Engineer: What surface does this minibinder cover on its target, a bacterial polymerase nucleotidyl transferase domain-containing protein?

Target: MEPFKISNELRDVVSPYPEAKLILDAAKRGGELAKHAIARQWLSEGIPYAFRYCPGIYEALRLWIGTRLSVEPKEINLTGSARLGQSLSPKKMGNPFNEGSDLDIFIVSSGLFERITSEFNEWSFEYESELIQASNDRENTFWRNNLQRCPKNINRGFIDCNVIPNREKYTLTRNISQTMYLLKQKLDITDNAPKISHASIRCYKSWDSYVRQVSLGFE

Starting binder: MSEEELKFLVEKRDELYQEYNYVRDSSDDDDDDDDDDEEILKKYEEFDKLFSKIYAEYPDEIEKYLQ

The predicted pose of the binder on its target:
């Protein structure tokens, strides 16, 4: 019988909110096993940094989103600087979480993933068939880019919830957009809650899809 | 607050929030300093302040309407 083994690069990662540089260095030196452990543990488990002094508000947030989107609260997670305390984004490396930060939400749910994918397929068919038209050049550019990018992301097991246009007929997409907007409003009126600039949701089909995608983001 | 007022509020929010999100996505890619982008962001910020006041007064009505 052998003891549990961990990557040598992770032995010194003891904080739930380690410095961004320490995490990035551990991921690069430790290979795929370290990247997967970082994704599953430090980037997805525990009380997020943003809610470190108000974990009850984080629980209420997940319950509320879960009710609106018909997903289990435990499937709702944070990533990014709201999770870790500092950004891992190349442009913002090490920047601390603050009121100008985004709240980057991810949901691991095959059921929600299938529902969003179904609305994407409906929209993409209608757009390609000229049954729906963009309102301006900015929207049309966004729609064309999504037609190219989103099928690849779906094949990788994820979809960003803002890729489908906010039109009345796409009721799930409207509900997600309203949920993200209202989430910011609810945090703003909740005593001791963190302030944020914007909320976003990405849906993953599975935890394997999440781990693979996050692992690719380490250089 | 009437059902018609709630519908107008939500539809206006949907319009402005969508344009705001388009601006955020496009500004990350290019060096473009677009004056239209600044106007869109300003309109959204003004509406967001108004919506926040109304939401603080009628949170249950707004959330029930959006279900």
């Amino acid at each position: 019988m052998e003891p549990f083994k961990i990557s040598n690069e992770l032995r010194d990662v003891v904080s739930p909110y380690p410095e961004a540089k320490l995490i990035l260095d551990a991921a690069k030196r430790g290979g795929e096993l370290a990247k997967h452990a970082i994704a599953r543990q430090w980037l997805s488990e525990g009380i997020p940094y943003a809610f470190r002094y108000c974990p009850g508000i984080y629980e209420a947030l997940r319950l509320w989103i879960g009710t609106r989107l018909s997903v289990e609260p435990k499937e709702i997670n944070l990533t990014g600087s709201a999770r870790l305390g500092q950004s891992l984004s190349p442009k913002k490396m090490g920047n601390p979480f603050n009121e100008g930060s985004d709240l980057d939400i991810f949901i691991v749910s095959s059921g929600l993933f299938e529902r969003i994918t179904s609305e994407f397929n409906e929209w993409s068919f209608e757009y390609e068939s000229e049954l729906i038209q963009a309102s301006n050049d900015r929207e049309n550019t966004f729609w064309r880019n999504n037609l190219q990018r989103c099928p690849k992301n779906i094949n990788r097991g994820f979809i960003d919830c803002n890729v489908i246009p906010n039109r009345e007929k796409y009721t799930l997409t409207r509900n997600i957009s309203q949920t993200m907007y209202l989430l910011k409003q609810k945090l703003d009126i909740t005593d001791n809650a963190p302030k944020i600039s914007h909320a976003s949701i990405r849906c993953y089909k599975s935890w394997d899809s999440y781990v693979r995608q996050v692992s690719l983001g380490f250089e | 607050m009437s059902e018609e007022e709630l519908k107008f509020l939500v539809e206006k929010r949907d319009e402005l929030y969508q344009e705001y999100n388009y601006v955020r996505d496009s500004s990350d890619d290019d060096d473009d300093d677009d004056d239209d982008d600044e106007e869109i962001l300003k309109k959204y910020e003004e509406f967001d302040k108004l919506f926040s006041k109304i939401y603080a007064e009628y949170p249950d009505e707004i959330e029930k309407y959006l279900q």

Analyst: A largely helical one. The target helix running through R174, Q178, Y181, L182, Q185 and K186 mixes charged, polar and hydrophobic side chains, and meets all three helices of the 67-residue binder. Binder helix 1 also reaches the target's E139, F142 and W143, and its loop residues D102, N166 and H198. All structures and outcomes here are computed, and none is measured.

Engineer: True or false: Y22F would cost the binder some of its binding.

Analyst: True, predicted binding is lost. Y22, in helix 1, lies against target R138, E139 and F142 and hydrogen-bonds to E139 and W143. The mutant cannot be placed reliably. Phenylalanine lacks only the hydroxyl, which suggests those hydrogen bonds matter.

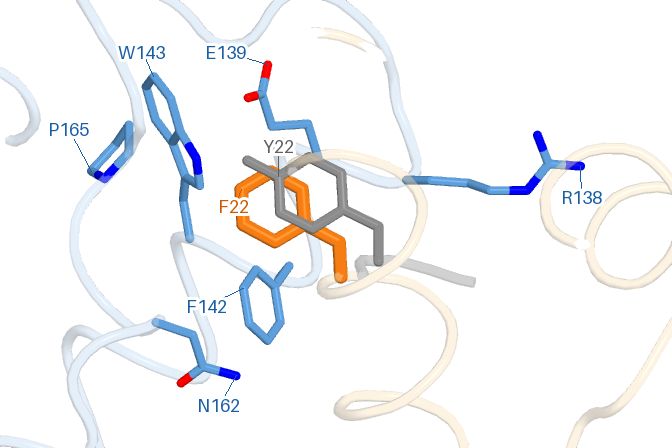
Y22F, with the old side chain gray, the new one orange, and target residues including E139, F142 and W143 blue. The close-ups each come from a single predicted structure, whose polar contacts are dashed; a bond that most other predictions lack is treated as absent in the text.

Engineer: Is Y55V an upgrade over the parent, our best design so far?

Analyst: No, it's a predicted downgrade. From helix 2, Y55 spreads across target L182, Q185, K186 and I189. Valine is probably too short to cover that patch, though the mutant's binding position is uncertain.

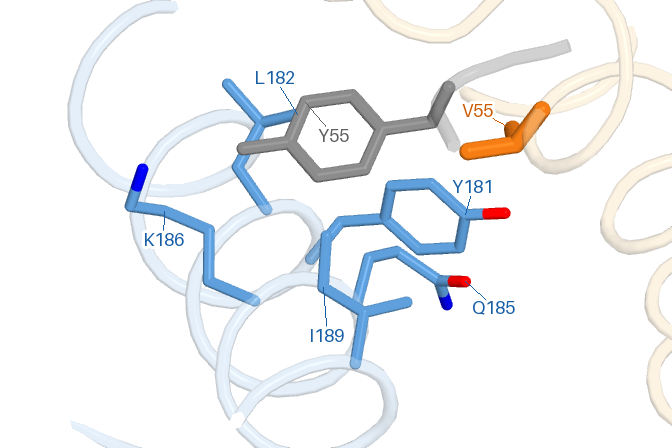
Y55V beside target L182, Q185, K186 and I189.

Engineer: Is F51T tolerated without loss of affinity?

Analyst: No, computed affinity falls. F51, also in helix 2, rests on target Y181 and Q185. No dependable arrangement emerges for the mutant, but small, polar threonine presumably cannot replace that aromatic packing.

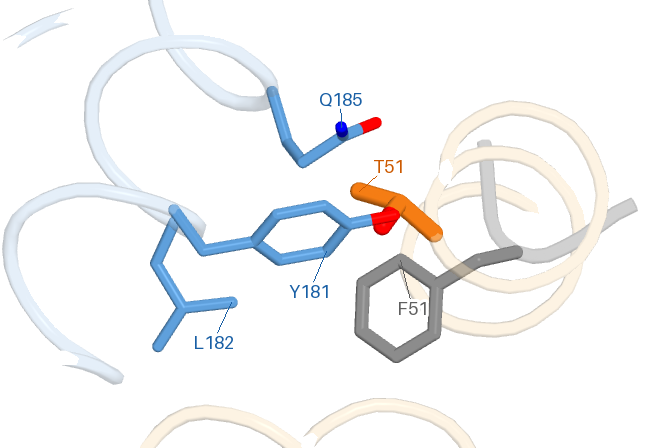
F51T laid onto the parent's pose, with target Y181, L182 and Q185.

Engineer: True or false: E63P would weaken binding.

Analyst: True, as modelled. E63, in helix 3, forms a salt bridge with target K186. Proline removes the charge and tends to disrupt helices. Either could contribute, and the mutant complex is too uncertain to separate them.

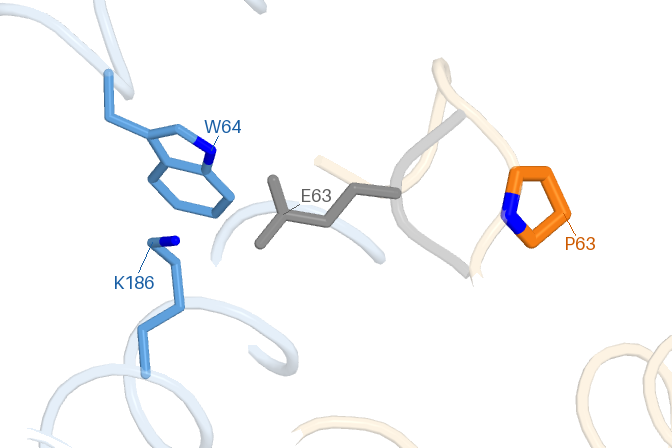
E63P laid onto the parent's pose, with target W64 and K186.

Engineer: Is Q18E an upgrade?

Analyst: No, a downgrade is predicted. Q18, in helix 1, hydrogen-bonds to target E139 and the backbone of N166. Glutamate lacks the amide's hydrogen-bond donor and may repel E139, although its own contacts are unresolved.

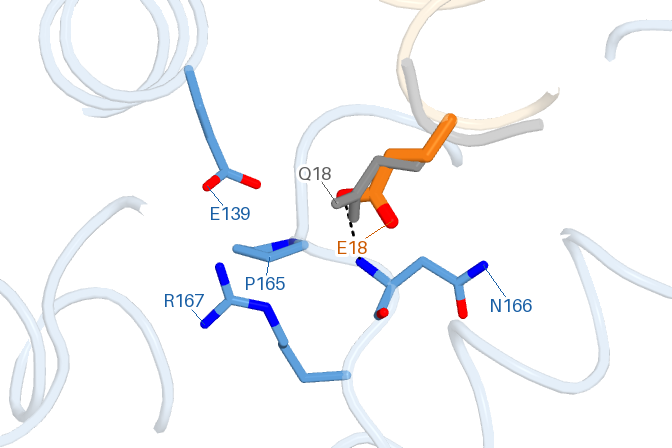
Q18E near target E139, P165, N166 and R167.

Engineer: Is V23A tolerated without loss of affinity?

Analyst: Yes, and predicted affinity even improves, so this mutant becomes the parent. Both valine and alanine only graze target R138 from helix 1, so the contacts don't explain the gain. Alanine's stronger preference for helices is one possibility.

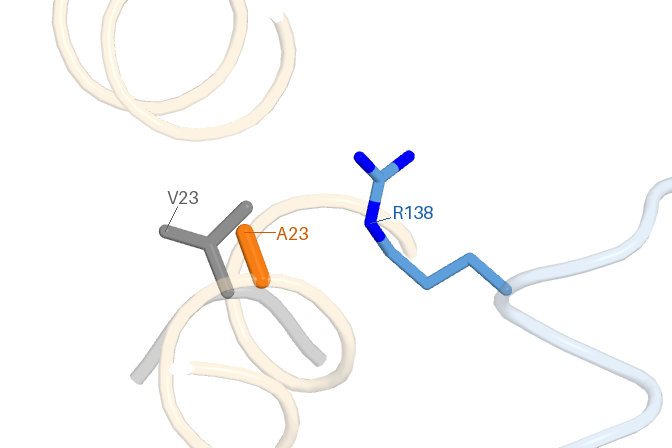
V23A beside target R138.

Engineer: True or false: R24L would cost some binding.

Analyst: True, modelled binding drops. R24, in helix 1, makes a salt bridge with target D102 and both touches and hydrogen-bonds to H198. The mutant has no trustworthy placement. Leucine supplies neither polar interaction, which likely explains the loss.

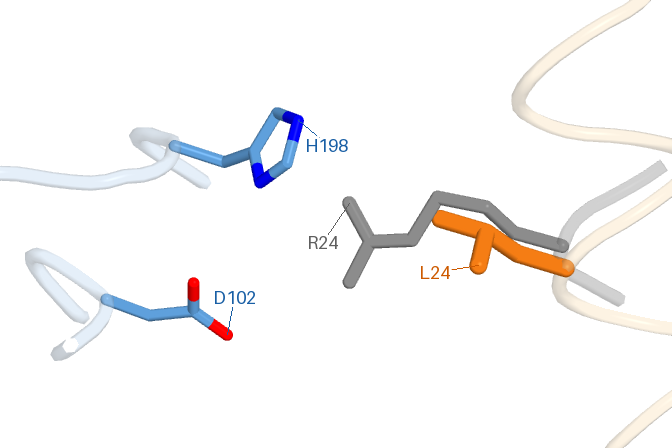
R24L with target D102 and H198.

Engineer: Is E63R an upgrade over the parent?

Analyst: No, it's a large predicted downgrade, with the binding position left in doubt. Arginine replaces the negative partner of target K186 with a positive charge, inviting repulsion. Together with the proline result, that suggests binder position 63 needs its acid.

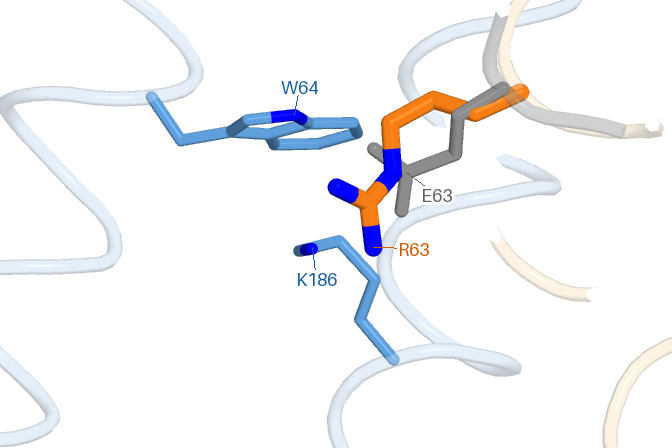
E63R laid onto the parent's pose, with target W64 and K186.

Engineer: Can the binder take D48F without losing affinity?

Analyst: No, affinity is expected to fall. D48, in helix 2, hydrogen-bonds to target Y181 and Q185 and pairs with the charge of K184. Where phenylalanine would sit is unclear, but it cannot maintain that polar network.

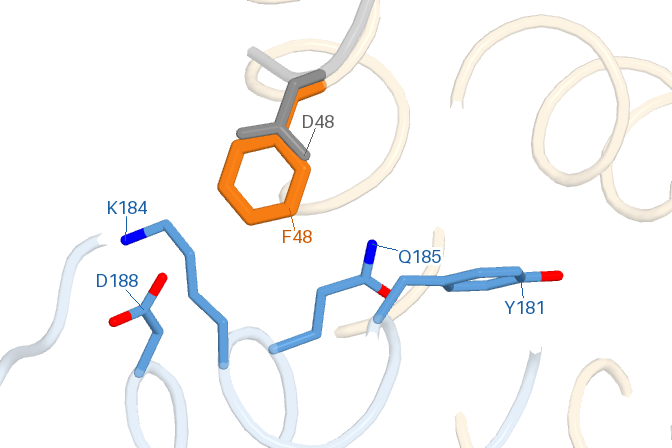
D48F among target Y181, K184, Q185 and D188.

Engineer: True or false: D14Q would give up some binding.

Analyst: True, by prediction. D14, in helix 1, forms a salt bridge with target R174. Neutral glutamine probably sacrifices that attraction, though the mutant's geometry is unreliable.

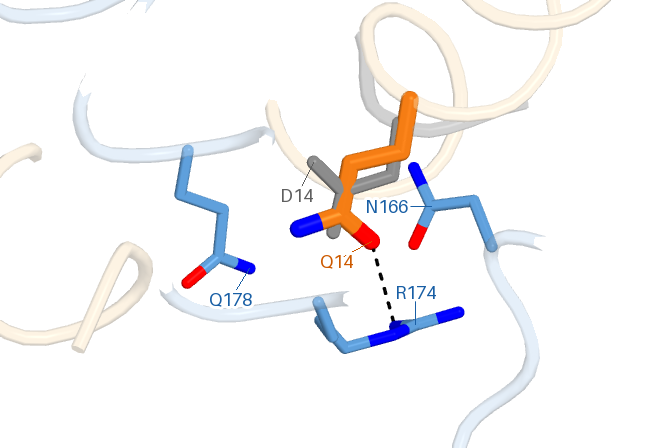
D14Q near target N166, R174 and Q178.

Engineer: Is L66T an upgrade?

Analyst: Yes, a large predicted upgrade, and it joins V23A in the parent. In the binder's terminal loop, leucine rests on target L182. Threonine keeps that contact, touches Q178, and hydrogen-bonds to target R68 through both side chain and backbone. Its hydroxyl and methyl seem well suited to this partly polar patch.

Contacts shift elsewhere too, so the new bonds may not be the whole explanation. Binder R13 gains a hydrogen bond to target Q185, while binder D14 trades its R174 salt bridge for contacts with target Q178 and Y181.

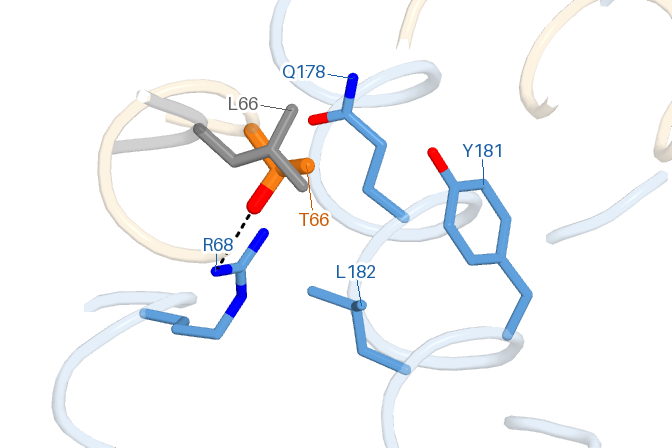
L66T with target R68, Q178, Y181 and L182.

Engineer: Is R13M tolerated without loss of affinity?

Analyst: Yes, and computed affinity improves, so it is carried forward too. In helix 1, arginine leans on target Y181 and hydrogen-bonds to Q185. Methionine gives up that bond but nestles against Q178, Y181 and L182, where a flexible, uncharged chain plausibly fits better. Binder D14 also regains its salt bridge with target R174, while binder Q18 loses its bond to target E139.

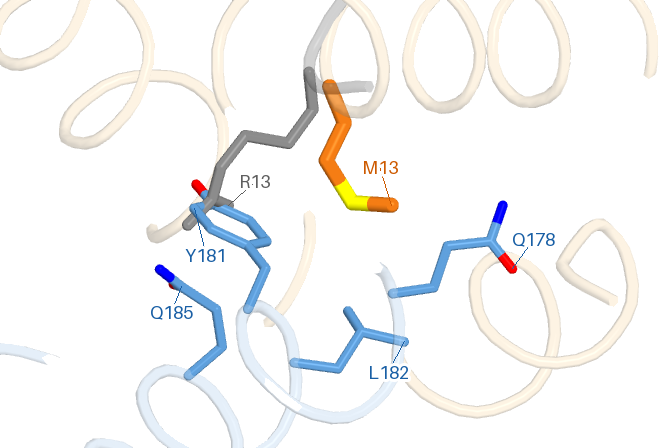
R13M beside target Q178, Y181, L182 and Q185.

Engineer: True or false: D25A would cost some binding.

Analyst: False; predicted binding is retained at about the same level, and the parent stays. D25, in helix 1, contacts target F142 and hydrogen-bonds to N162, whereas alanine only brushes F142. New hydrogen bonds from binder D14 and Q18 may compensate.

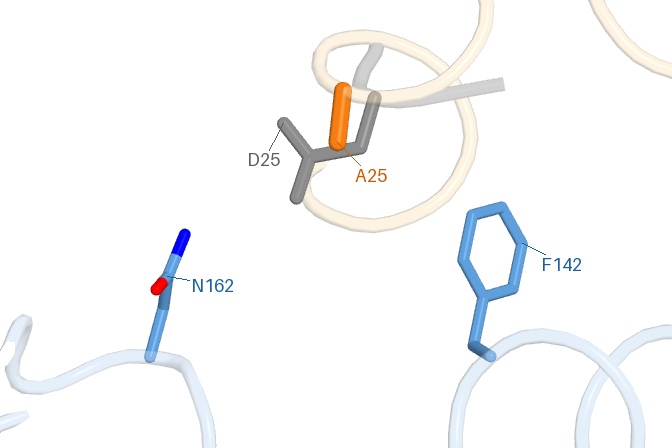
D25A with target F142 and N162.

Engineer: Is I40V an upgrade over the parent?

Analyst: No, it's a sideways move in the predictions and isn't kept. I40, in helix 2, scarcely reaches target R138, and valine makes no consistent contact. Binder M13 also loses its packing in this model while other contacts appear, a caution against reading too much into that packing alone.

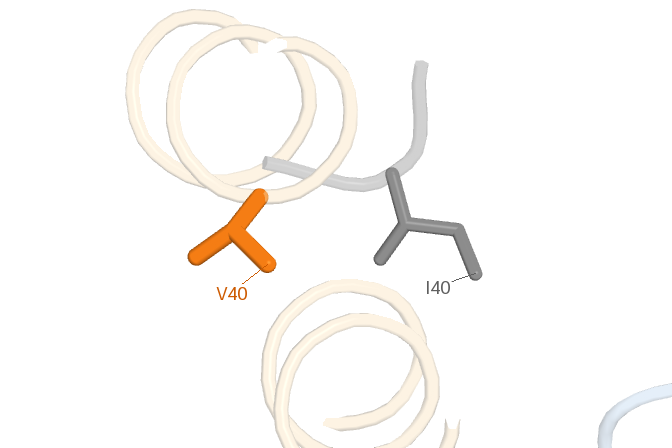
I40V, with the parent laid onto the mutant's pose.

Engineer: Is D34S tolerated?

Analyst: Yes, with predicted affinity about unchanged, so the parent stands. This binder loop residue pairs with target R138 in the starting design but has no lasting contact in the current parent. Serine merely skims R138, so there seems little to lose.

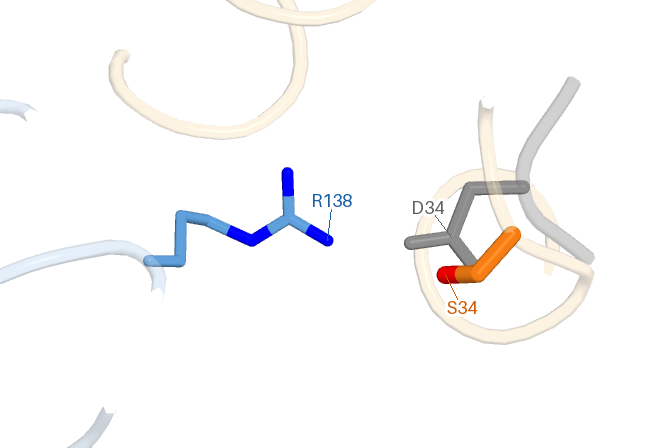
D34S near target R138.

Engineer: True or false: E61Q would reduce binding.

Analyst: False; modelled binding holds about level, and the parent is unchanged. Neither side chain engages the target steadily from this helix 3 position, so the charge appears dispensable.

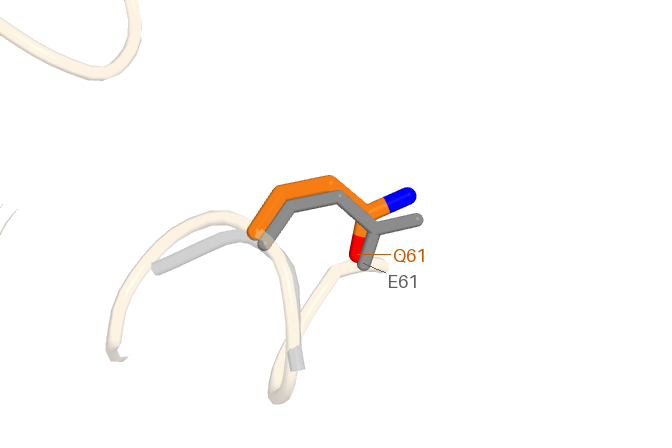
E61Q, with no target residue close enough to draw.

Engineer: Is M13K an upgrade?

Analyst: No, it's a large predicted downgrade. Of methionine's target partners Q178, Y181 and L182, lysine keeps only Y181, and neighbouring binder D14 loses packing against target R174 and Q178. Both lysine and arginine trail methionine, suggesting that positive charge suits this site poorly.

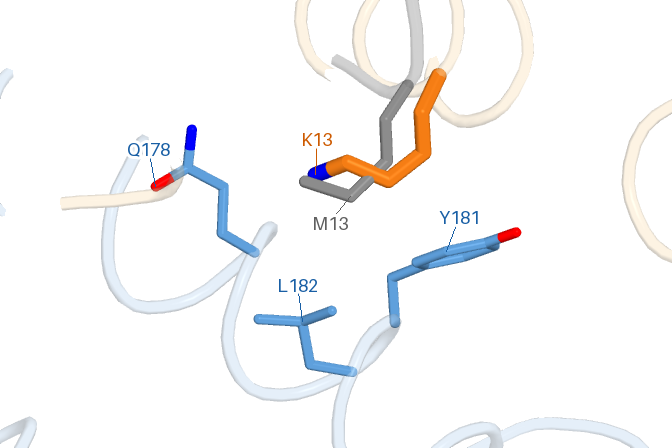
M13K beside target Q178, Y181 and L182.

Engineer: Which design comes out best overall?

Analyst: R13M+V23A+L66T, which is predicted to bind far better than the start and has a confidently modelled interface.

Final binder: MSEEELKFLVEKMDELYQEYNYARDSSDDDDDDDDDDEEILKKYEEFDKLFSKIYAEYPDEIEKYTQ

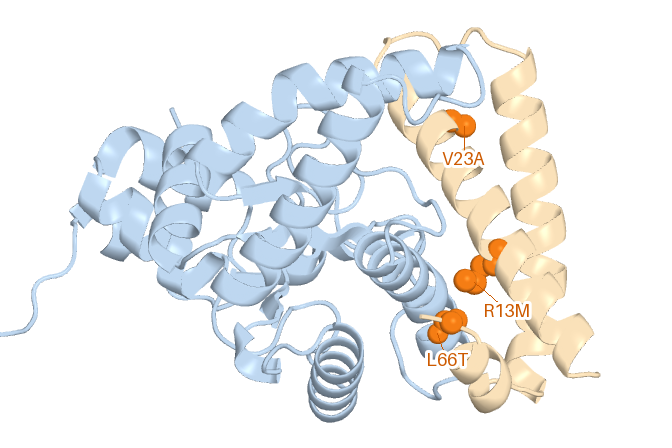
The final complex, with the target pale blue, the binder pale orange, and the side chains of R13M+V23A+L66T as orange spheres.

Engineer: So what does this target want from a binder?

Analyst: The predictions favor broad packing along the target helix around Y181 and L182, using aromatic rings at binder positions 51 and 55 and uncharged methionine at 13. Around that they favor complementary charges: binder D14, D48 and E63 facing target R174, K184 and K186, and binder R24 facing target D102.

They also favor particular hydrogen-bonding groups on the binder: tyrosine at 22 for target E139 and W143, glutamine at 18 for the target's N166 backbone, and threonine at 66 for target R68. Alanine is preferred to valine at binder position 23, for reasons the contacts leave open, while 25, 34, 40 and 61 tolerate the substitutions tried.

They disfavor shrinking the aromatic anchors, removing or reversing those paired charges, and dropping binder Y22's hydroxyl. The same goes for giving the binder an acid at 18, a positive charge at 13 or a proline at 63.